The target was a SnoaL-like domain-containing protein from the fungus Exidia glandulosa HHB12029. Its binding site spanned helices, strands and loops, mixing hydrophobic side chains with charged groups and exposed backbone.

Target sequence: MATAIQAALQVFIDAYARGDITPLCTLFAPEFEIELLPKSMNVVPRNKEEYLSWIRGVLSTFRDGQLEVVELIEAPDSRKGTVHTRSYDTALANGTPHMEYIWIITFDETLNKIVHVKEFFDSGLHVRLREQGLVVQD

Starting design, a 91-residue minibinder: MRLEAKIVFDEEERTLGTAFALVEDGKIISLVVVAVNMEGKSDEDVKEIIDFINKYADEEMDDDDYFAFLRKYKKFLKEKFNLDMKVLAGH

The two are predicted to dock like this:
């Protein structure tokens, strides 16, 4: 029997494989927010509409993408799970994994909807992109 | 190191997505995913942008060349088409 976070991660995995955000629209609560870390990067949190718009662009580009769950740590009493993920595209560099994240996922009281995600990302490239004028500073 | 580019056009959203990877020995050194909103632009405009990208695909590049290319692509989009390059992801 899959836990709530295992079921949610399967929805993400399927969304990456299909390049389709539709199941994610159902998974996120209306009040959903994603917070991006480290906090020193000062990236503005995104609400449900903003995140879905952004992730559609990512998923359509990674249409043959893969999302790998490296490690999952469940904290059901807090309605949370922490997951170490890697993602890659099979058309790039022979499918070598190349993007890596830690997600802390929080569910609503029903365990059916995600209300919050903290995403810790690799800030090194992002700093360089800002320095090169390729990304606007938030 | 060489540039690899994966180009995907989302017809429904009319969005041109591109993953630009700097690759060495089968390993991704850097990866940037960008999107360009092509609403109001012609299919010929889309083709011209794809042709621009393909001129550089598989080209030998070091790290400085890679970022210089990204700046050149951003400038090309803005100057020729008044389009903004939106960075969606990076590694």
């Amino acid at each position: 029997m899959a836990t709530a976070i295992q079921a949610a991660l399967q929805v993400f995995i399927d969304a990456y494989a299909r390049g389709d955000i539709t199941p994610l629209c159902t998974l996120f609560a209306p009040e959903f927010e994603i917070e991006l870390l480290p906090k020193s990067m000062n990236v503005v949190p995104r609400n449900k509409e903003e995140y879905l718009s952004w992730i559609r662009g990512v998923l359509s580009t990674f249409r043959d993408g893969q999302l790998e769950v490296v490690e999952l740590i469940e904290a059901p009493d807090s309605r949370k799970g922490t997951v170490h993920t890697r993602s890659y595209d099979t058309a790039l560099a022979n499918g070598t994994p190349h993007m890596e994240y830690i997600w802390i996922i929080t569910f609503d009281e029903t365990l059916n909807k995600i209300v919050h995600v903290k995403e810790f990302f690799d800030s090194g490239l992002h700093v360089r992109l800002r320095e090169q004028g390729l990304v606007v500073q938030d | 190191m060489r540039l690899e580019a994966k180009i995907v056009f989302d017809e429904e959203e009319r969005t041109l997505g591109t993953a630009f990877a700097l690759v060495e020995d089968g390993k991704i050194i850097s990866l940037v995913v960008v999107a360009v909103n092509m609403e109001g632009k012609s299919d010929e405009d889309v083709k011209e942008i794809i042709d621009f990208i393909n001129k550089y695909a598989d080209e030998e590049m070091d790290d400085d060349d890679y970022f210089a290319f990204l700046r050149k692509y951003k400038k090309f989009l803005k100057e020729k088409f008044n389009l903004d390059m939106k960075v969606l992801a990076g590694h």

The binder initially met this surface with four strands, several loops and its second helix, which lay along target residues L125 to L134. Each step made swaps in the incumbent, the best design up to that point. All structures, and all gains, losses and ties in binding, were computational estimates rather than measurements.

## Step 1: Positions 17 and 90

For G17R+G90P, predicted affinity went up. Both glycines had made little contact. In the second strand, R17 now lay against target G57 and hydrogen-bonded to S60, despite the like charge of R56 nearby. In the terminal loop, P90 set its nonpolar ring against target L125 and L129. Either side chain could have helped by filling unused space, and both were carried forward.

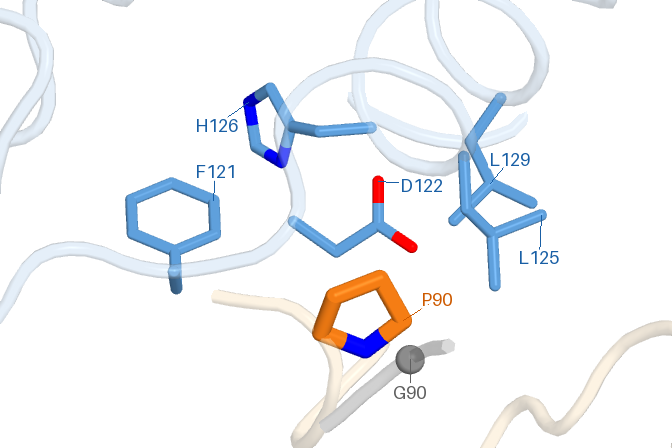
G90P, with the old residue in gray, the new in orange, and target residues including L125, H126 and L129 in blue. In every panel, a dashed line is a polar contact in that particular model; the text follows the consensus of the predictions, so the two can differ.

## Step 2: Positions 4 and 67

When E4W+F67S was put into the binder, predicted affinity fell sharply. In the second helix, F67 had spanned target L125, R128, L129 and Q132, whereas serine reached only Q132. In the first strand, W4 exchanged a hydrogen bond to the target's A93 backbone for packing against D89 and L92. Losing the broad phenyl surface was a plausible cost, and the pair was dropped.

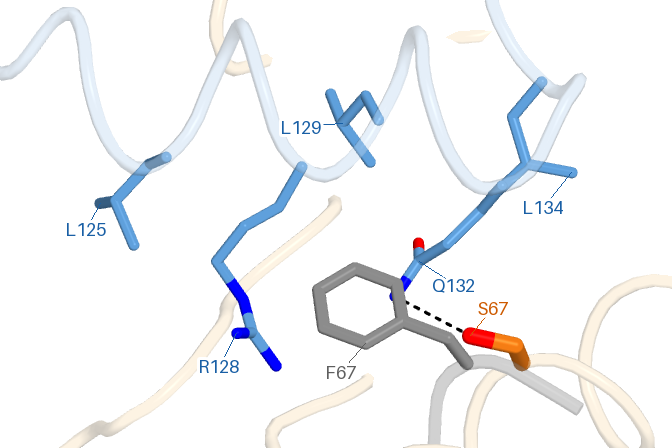
F67S beside target L125, R128, L129 and Q132.

## Step 3: Positions 23 and 71

Relative to the incumbent, V23T+R71E weakened the modelled association. The more polar threonine in the second strand largely withdrew from target A93. In the helix, E71 still touched target Q132 and L134 but lacked arginine's hydrogen bond to Q132. A new salt bridge from binder D64 to target R128 apparently did not compensate, and neither swap was kept.

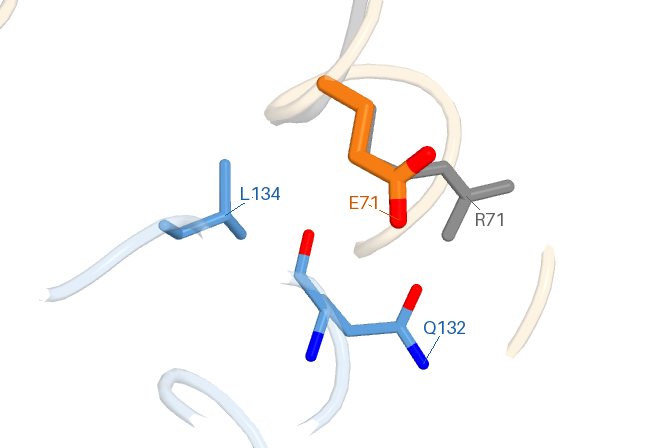
R71E beside target Q132 and L134.

## Step 4: Positions 26 and 70

The G26Q+L70V variant underperformed the incumbent in predicted binding and was set aside. Loop residue Q26 retained the backbone hydrogen bond to target T96 and added a bond to the N94 backbone. The shorter V70 still met target L134, but binder V32 and F67 both lost target L125, suggesting looser hydrophobic packing.

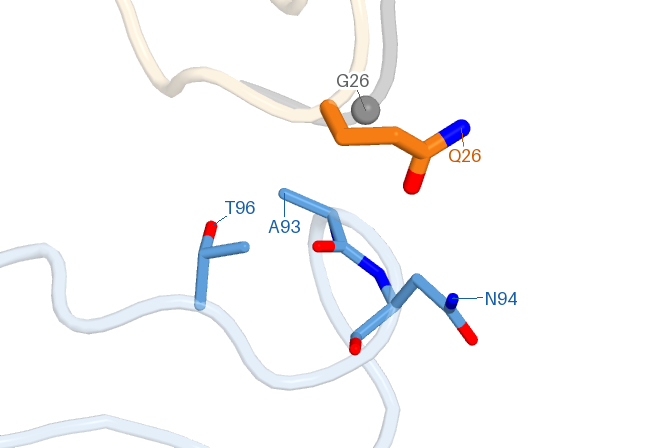
G26Q beside target A93, N94 and T96.

## Step 5: Positions 4 and 87

Introducing E4T+V87I gave no appreciable shift in computed binding. T4 rested against target L92 instead of bonding to the A93 backbone, while I87, in the fourth strand, met target V135 as valine had. Additional packing elsewhere against target L92 and F62 brought no net benefit, so the incumbent stood.

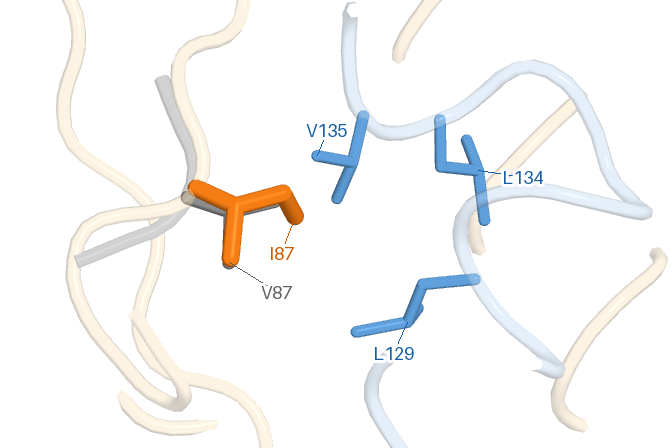
V87I beside target L129, L134 and V135.

## Step 6: Positions 10, 17 and 31

For D10K+R17Y+L31V, predicted affinity was essentially flat. K10 gave up a salt bridge to target R56 and leaned on S60. Y17 covered target G57 and S60, shedding both arginine's hydrogen bond and its like charge near R56. V31 preserved contact with target H98 and M99. Gains and losses may have cancelled, and none of the swaps was adopted.

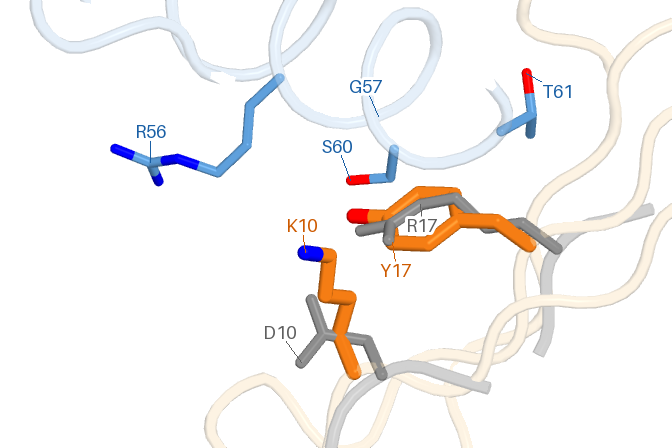
R17Y and D10K beside target R56, G57, S60 and T61.

## Step 7: Positions 10 and 71

With D10N+R71L in the binder, expected affinity fell. Neutral N10 lost the bridge to target R56 and found no stable partner. L71 retained target L134 but had no side-chain donor for Q132. Since losing the bridge had been tolerated in step 6, suspicion fell more on R71L. Both were discarded.

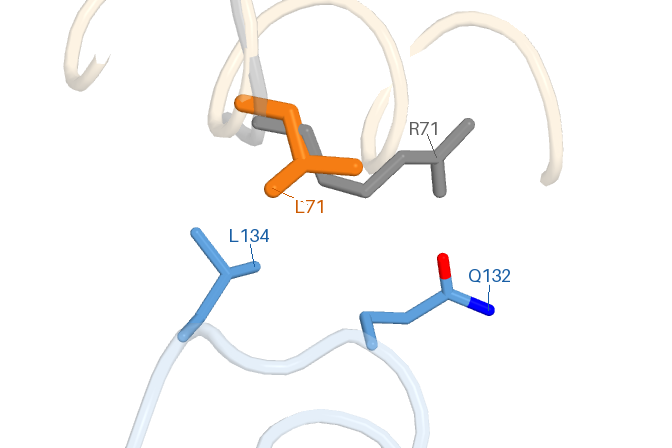
R71L beside target Q132 and L134.

## Step 8: Positions 10 and 70

Compared with the incumbent, D10K+L70F greatly weakened the predicted association and was rejected. Position 10 switched its salt bridge from target R56 to target D64, and F70 touched target L134 as leucine had. Binder K6 lost its bridge to target D89, and its hydrogen bond moved from the T61 backbone to that of A91. The bulkier ring may have disturbed the fit, although its own contacts did not show how.

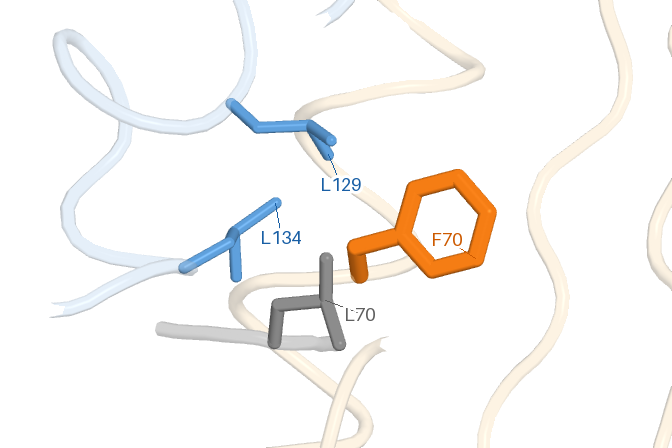
L70F beside target L129 and L134.

## Step 9: Positions 63 and 88

The D63E+L88F variant fell far short of the incumbent in modelled binding. Binder E63 preserved the salt bridge to target R128. In the fourth strand, F88 lay against target W54 but lost leucine's backbone hydrogen bond to it and the contact with G57. Binder V32 and F67 also left target L125, hinting that the ring was hard to accommodate. Neither swap survived.

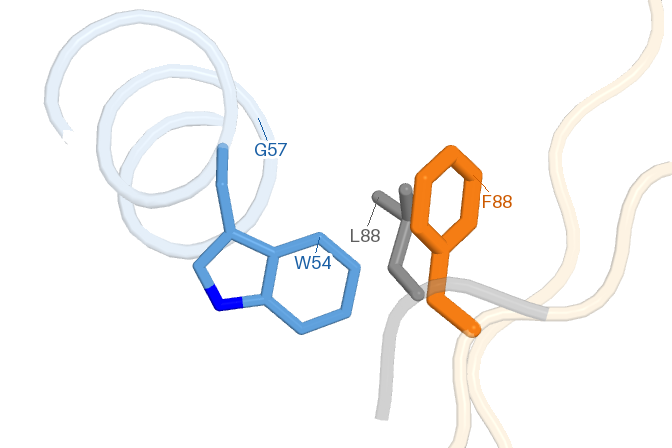
L88F beside target W54 and G57.

## Step 10: Positions 21 and 71

Introducing A21V+R71E brought a decline in predicted binding. In the second strand, V21 settled against target L92, which alanine had only grazed. E71 kept target L134 but again lost the Q132 hydrogen bond, and binder K6 lost contacts with target T61 and A91. This further setback on replacing R71 suggested that its long, hydrogen-donating side chain mattered. The incumbent remained.

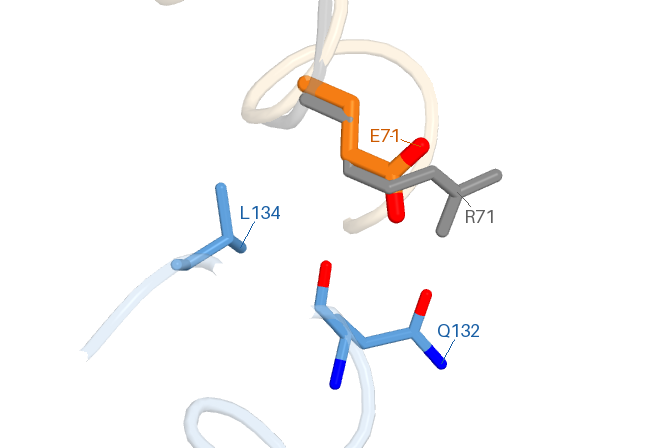
R71E with target Q132 and L134.

## Step 11: Positions 6, 28 and 30

For K6L+I28V+S30F, computed affinity moved up. In the first strand, K6 had formed a salt bridge with target D89 and a hydrogen bond to the T61 backbone; leucine instead nestled against R63, D89 and L92. In the third strand, V28 kept target H98 but released A93, and F30 offered target L125 an aromatic ring in place of a small hydroxyl group. Better nonpolar matching may have outweighed the lost polar bonds, though no swap was tested alone. All three entered the incumbent.

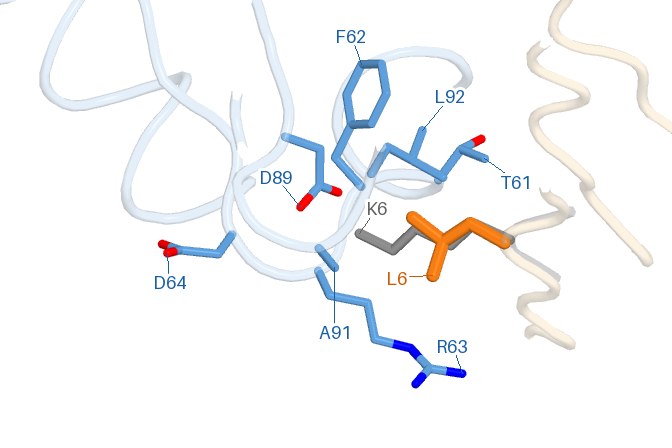
K6L beside target T61, R63, D89 and L92.

## Step 12: Positions 27 and 67

When K27L+F67L went into the binder, predicted affinity dropped. Position 27 only brushed target T96 before and after. L67 held target R128 and Q132 but lost L125 and L129, suggesting that hydrophobicity without phenylalanine's reach was insufficient. The pair was not retained.

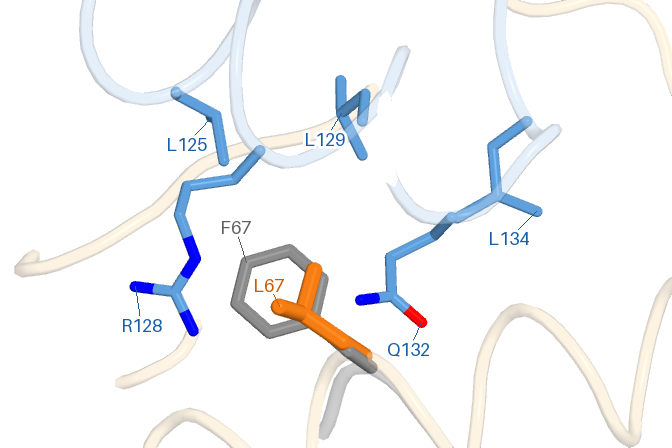
F67L beside target L125, R128, L129 and Q132.

## Step 13: Positions 6 and 90

Relative to the incumbent, L6F+P90L severely weakened the computed association and was abandoned. F6 kept target R63 and L92 while exchanging D89 for A91. L90 kept target L129 but shifted from L125 to H126, and neighbouring binder H91 lost a hydrogen bond to target R46. Proline's rigidity may have positioned the terminus, although extra bulk at position 6 could also have hurt.

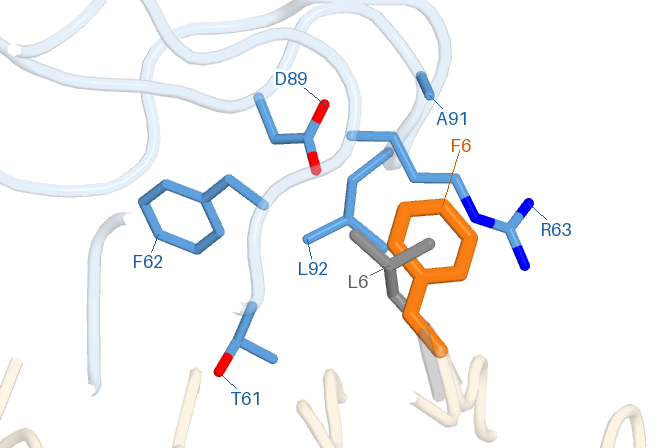
L6F beside target R63, D89, A91 and L92.

## Step 14: Positions 4 and 70

The E4V+L70I variant trailed the incumbent by a wide margin in predicted binding, and it docked differently. Position 4 left the target's A93 backbone for the fringe of L134 and V135, while position 70 moved from target L134 to T61 and F62. These contacts reflected displacement of the whole binder and did not reveal which swap was responsible. Both were dropped.

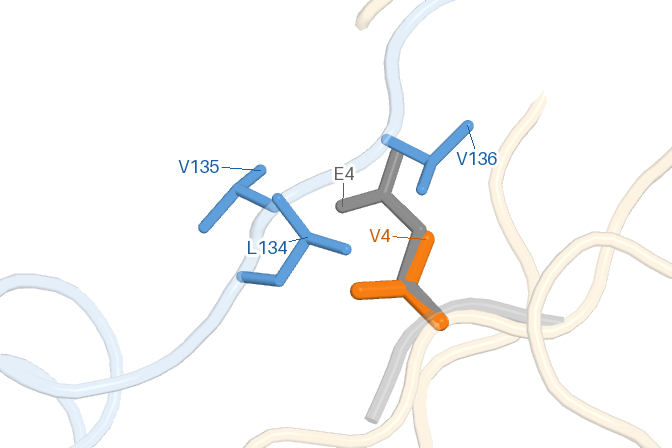
E4V near target L134, V135 and V136, with the old binder superimposed on the new pose.

## Step 15: Positions 10 and 91

Introducing D10E+H91W left expected binding about the same. E10 lost the bridge to target R56 despite keeping its charge. Terminal H91 had sat among target L36, V43, W54 and F121, hydrogen-bonding to R46 and E119. Tryptophan extended the packing, reaching target Y51, but of those bonds kept only the one to E119. Added surface may have balanced the polar losses, and the incumbent stayed.

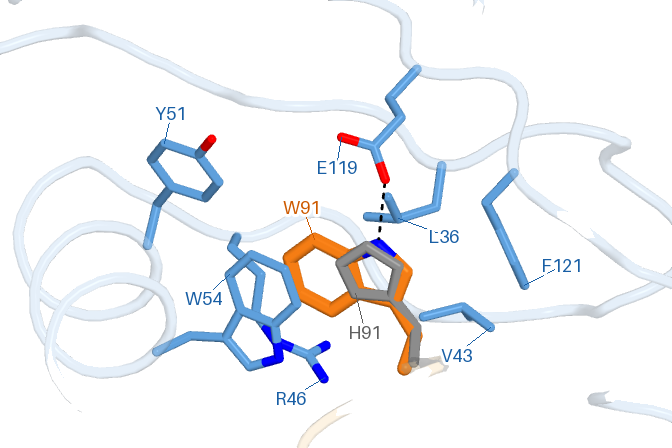
H91W among target L36, V43, R46, Y51, W54, E119 and F121.

## Step 16: Positions 4 and 8

For E4R+V8N, predicted affinity rose. R4 gave up the bond to the target's A93 backbone and only skimmed L92, while position 8, in the same strand, moved from target T61 to S60. Neither contact readily explained the gain. Binder G26, however, acquired backbone-to-backbone hydrogen bonds with target N94 and G95, so the benefit may have been indirect. Both swaps were kept.

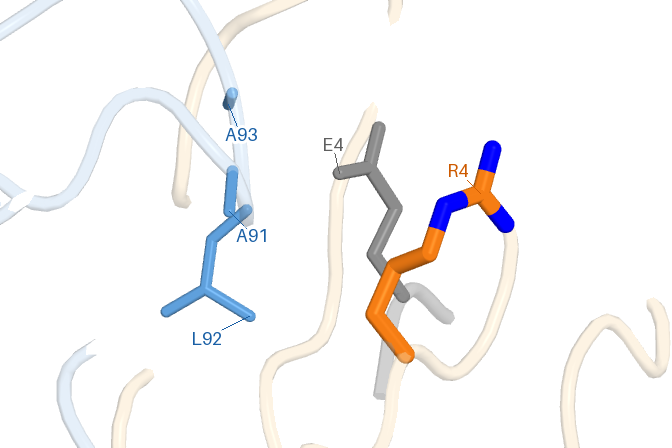
E4R beside target A91, L92 and A93.

## What the predictions favored

The best design carried E4R+K6L+V8N+G17R+I28V+S30F+G90P. It was predicted to bind far better than the start, with a confidently modelled interface.

Final sequence: MRLRALINFDEEERTLRTAFALVEDGKVIFLVVVAVNMEGKSDEDVKEIIDFINKYADEEMDDDDYFAFLRKYKKFLKEKFNLDMKVLAPH

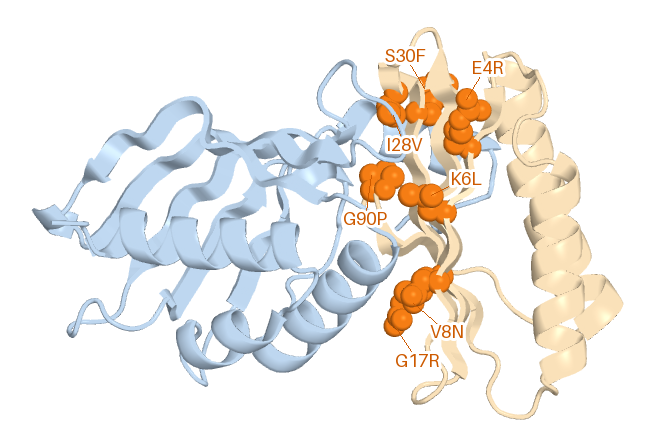
The final complex, with the target in pale blue, the binder in pale orange and side chains that differ from the start as orange spheres.

Because swaps always came in groups, preferences at single positions remained inferences. The predictions favored hydrophobic cover for target L125, L129 and L134, supplied by aromatic F30 and F67, aliphatic V32 and L70, and rigid P90. Beside this patch, the binder's long donors R71 and K74 bonded to target Q132 and the G133 backbone.

Elsewhere, the favored binder placed a leucine at position 6 against target R63 and L92, an arginine at 17 over target G57, and the G26 backbone against target N94 and G95. Binder L88 held target W54 through packing and a backbone hydrogen bond, while position 91 accepted either histidine or tryptophan as a ring able to bond to target E119. The salt bridge from binder position 10 appeared dispensable.

The predictions argued against shrinking F67, replacing R71 with an acidic or nonpolar residue, reshaping L70, or adding bulk at L6, L88 or P90. Even swaps that stayed hydrophobic accompanied large predicted losses, suggesting that this surface selected for shape as well as chemistry.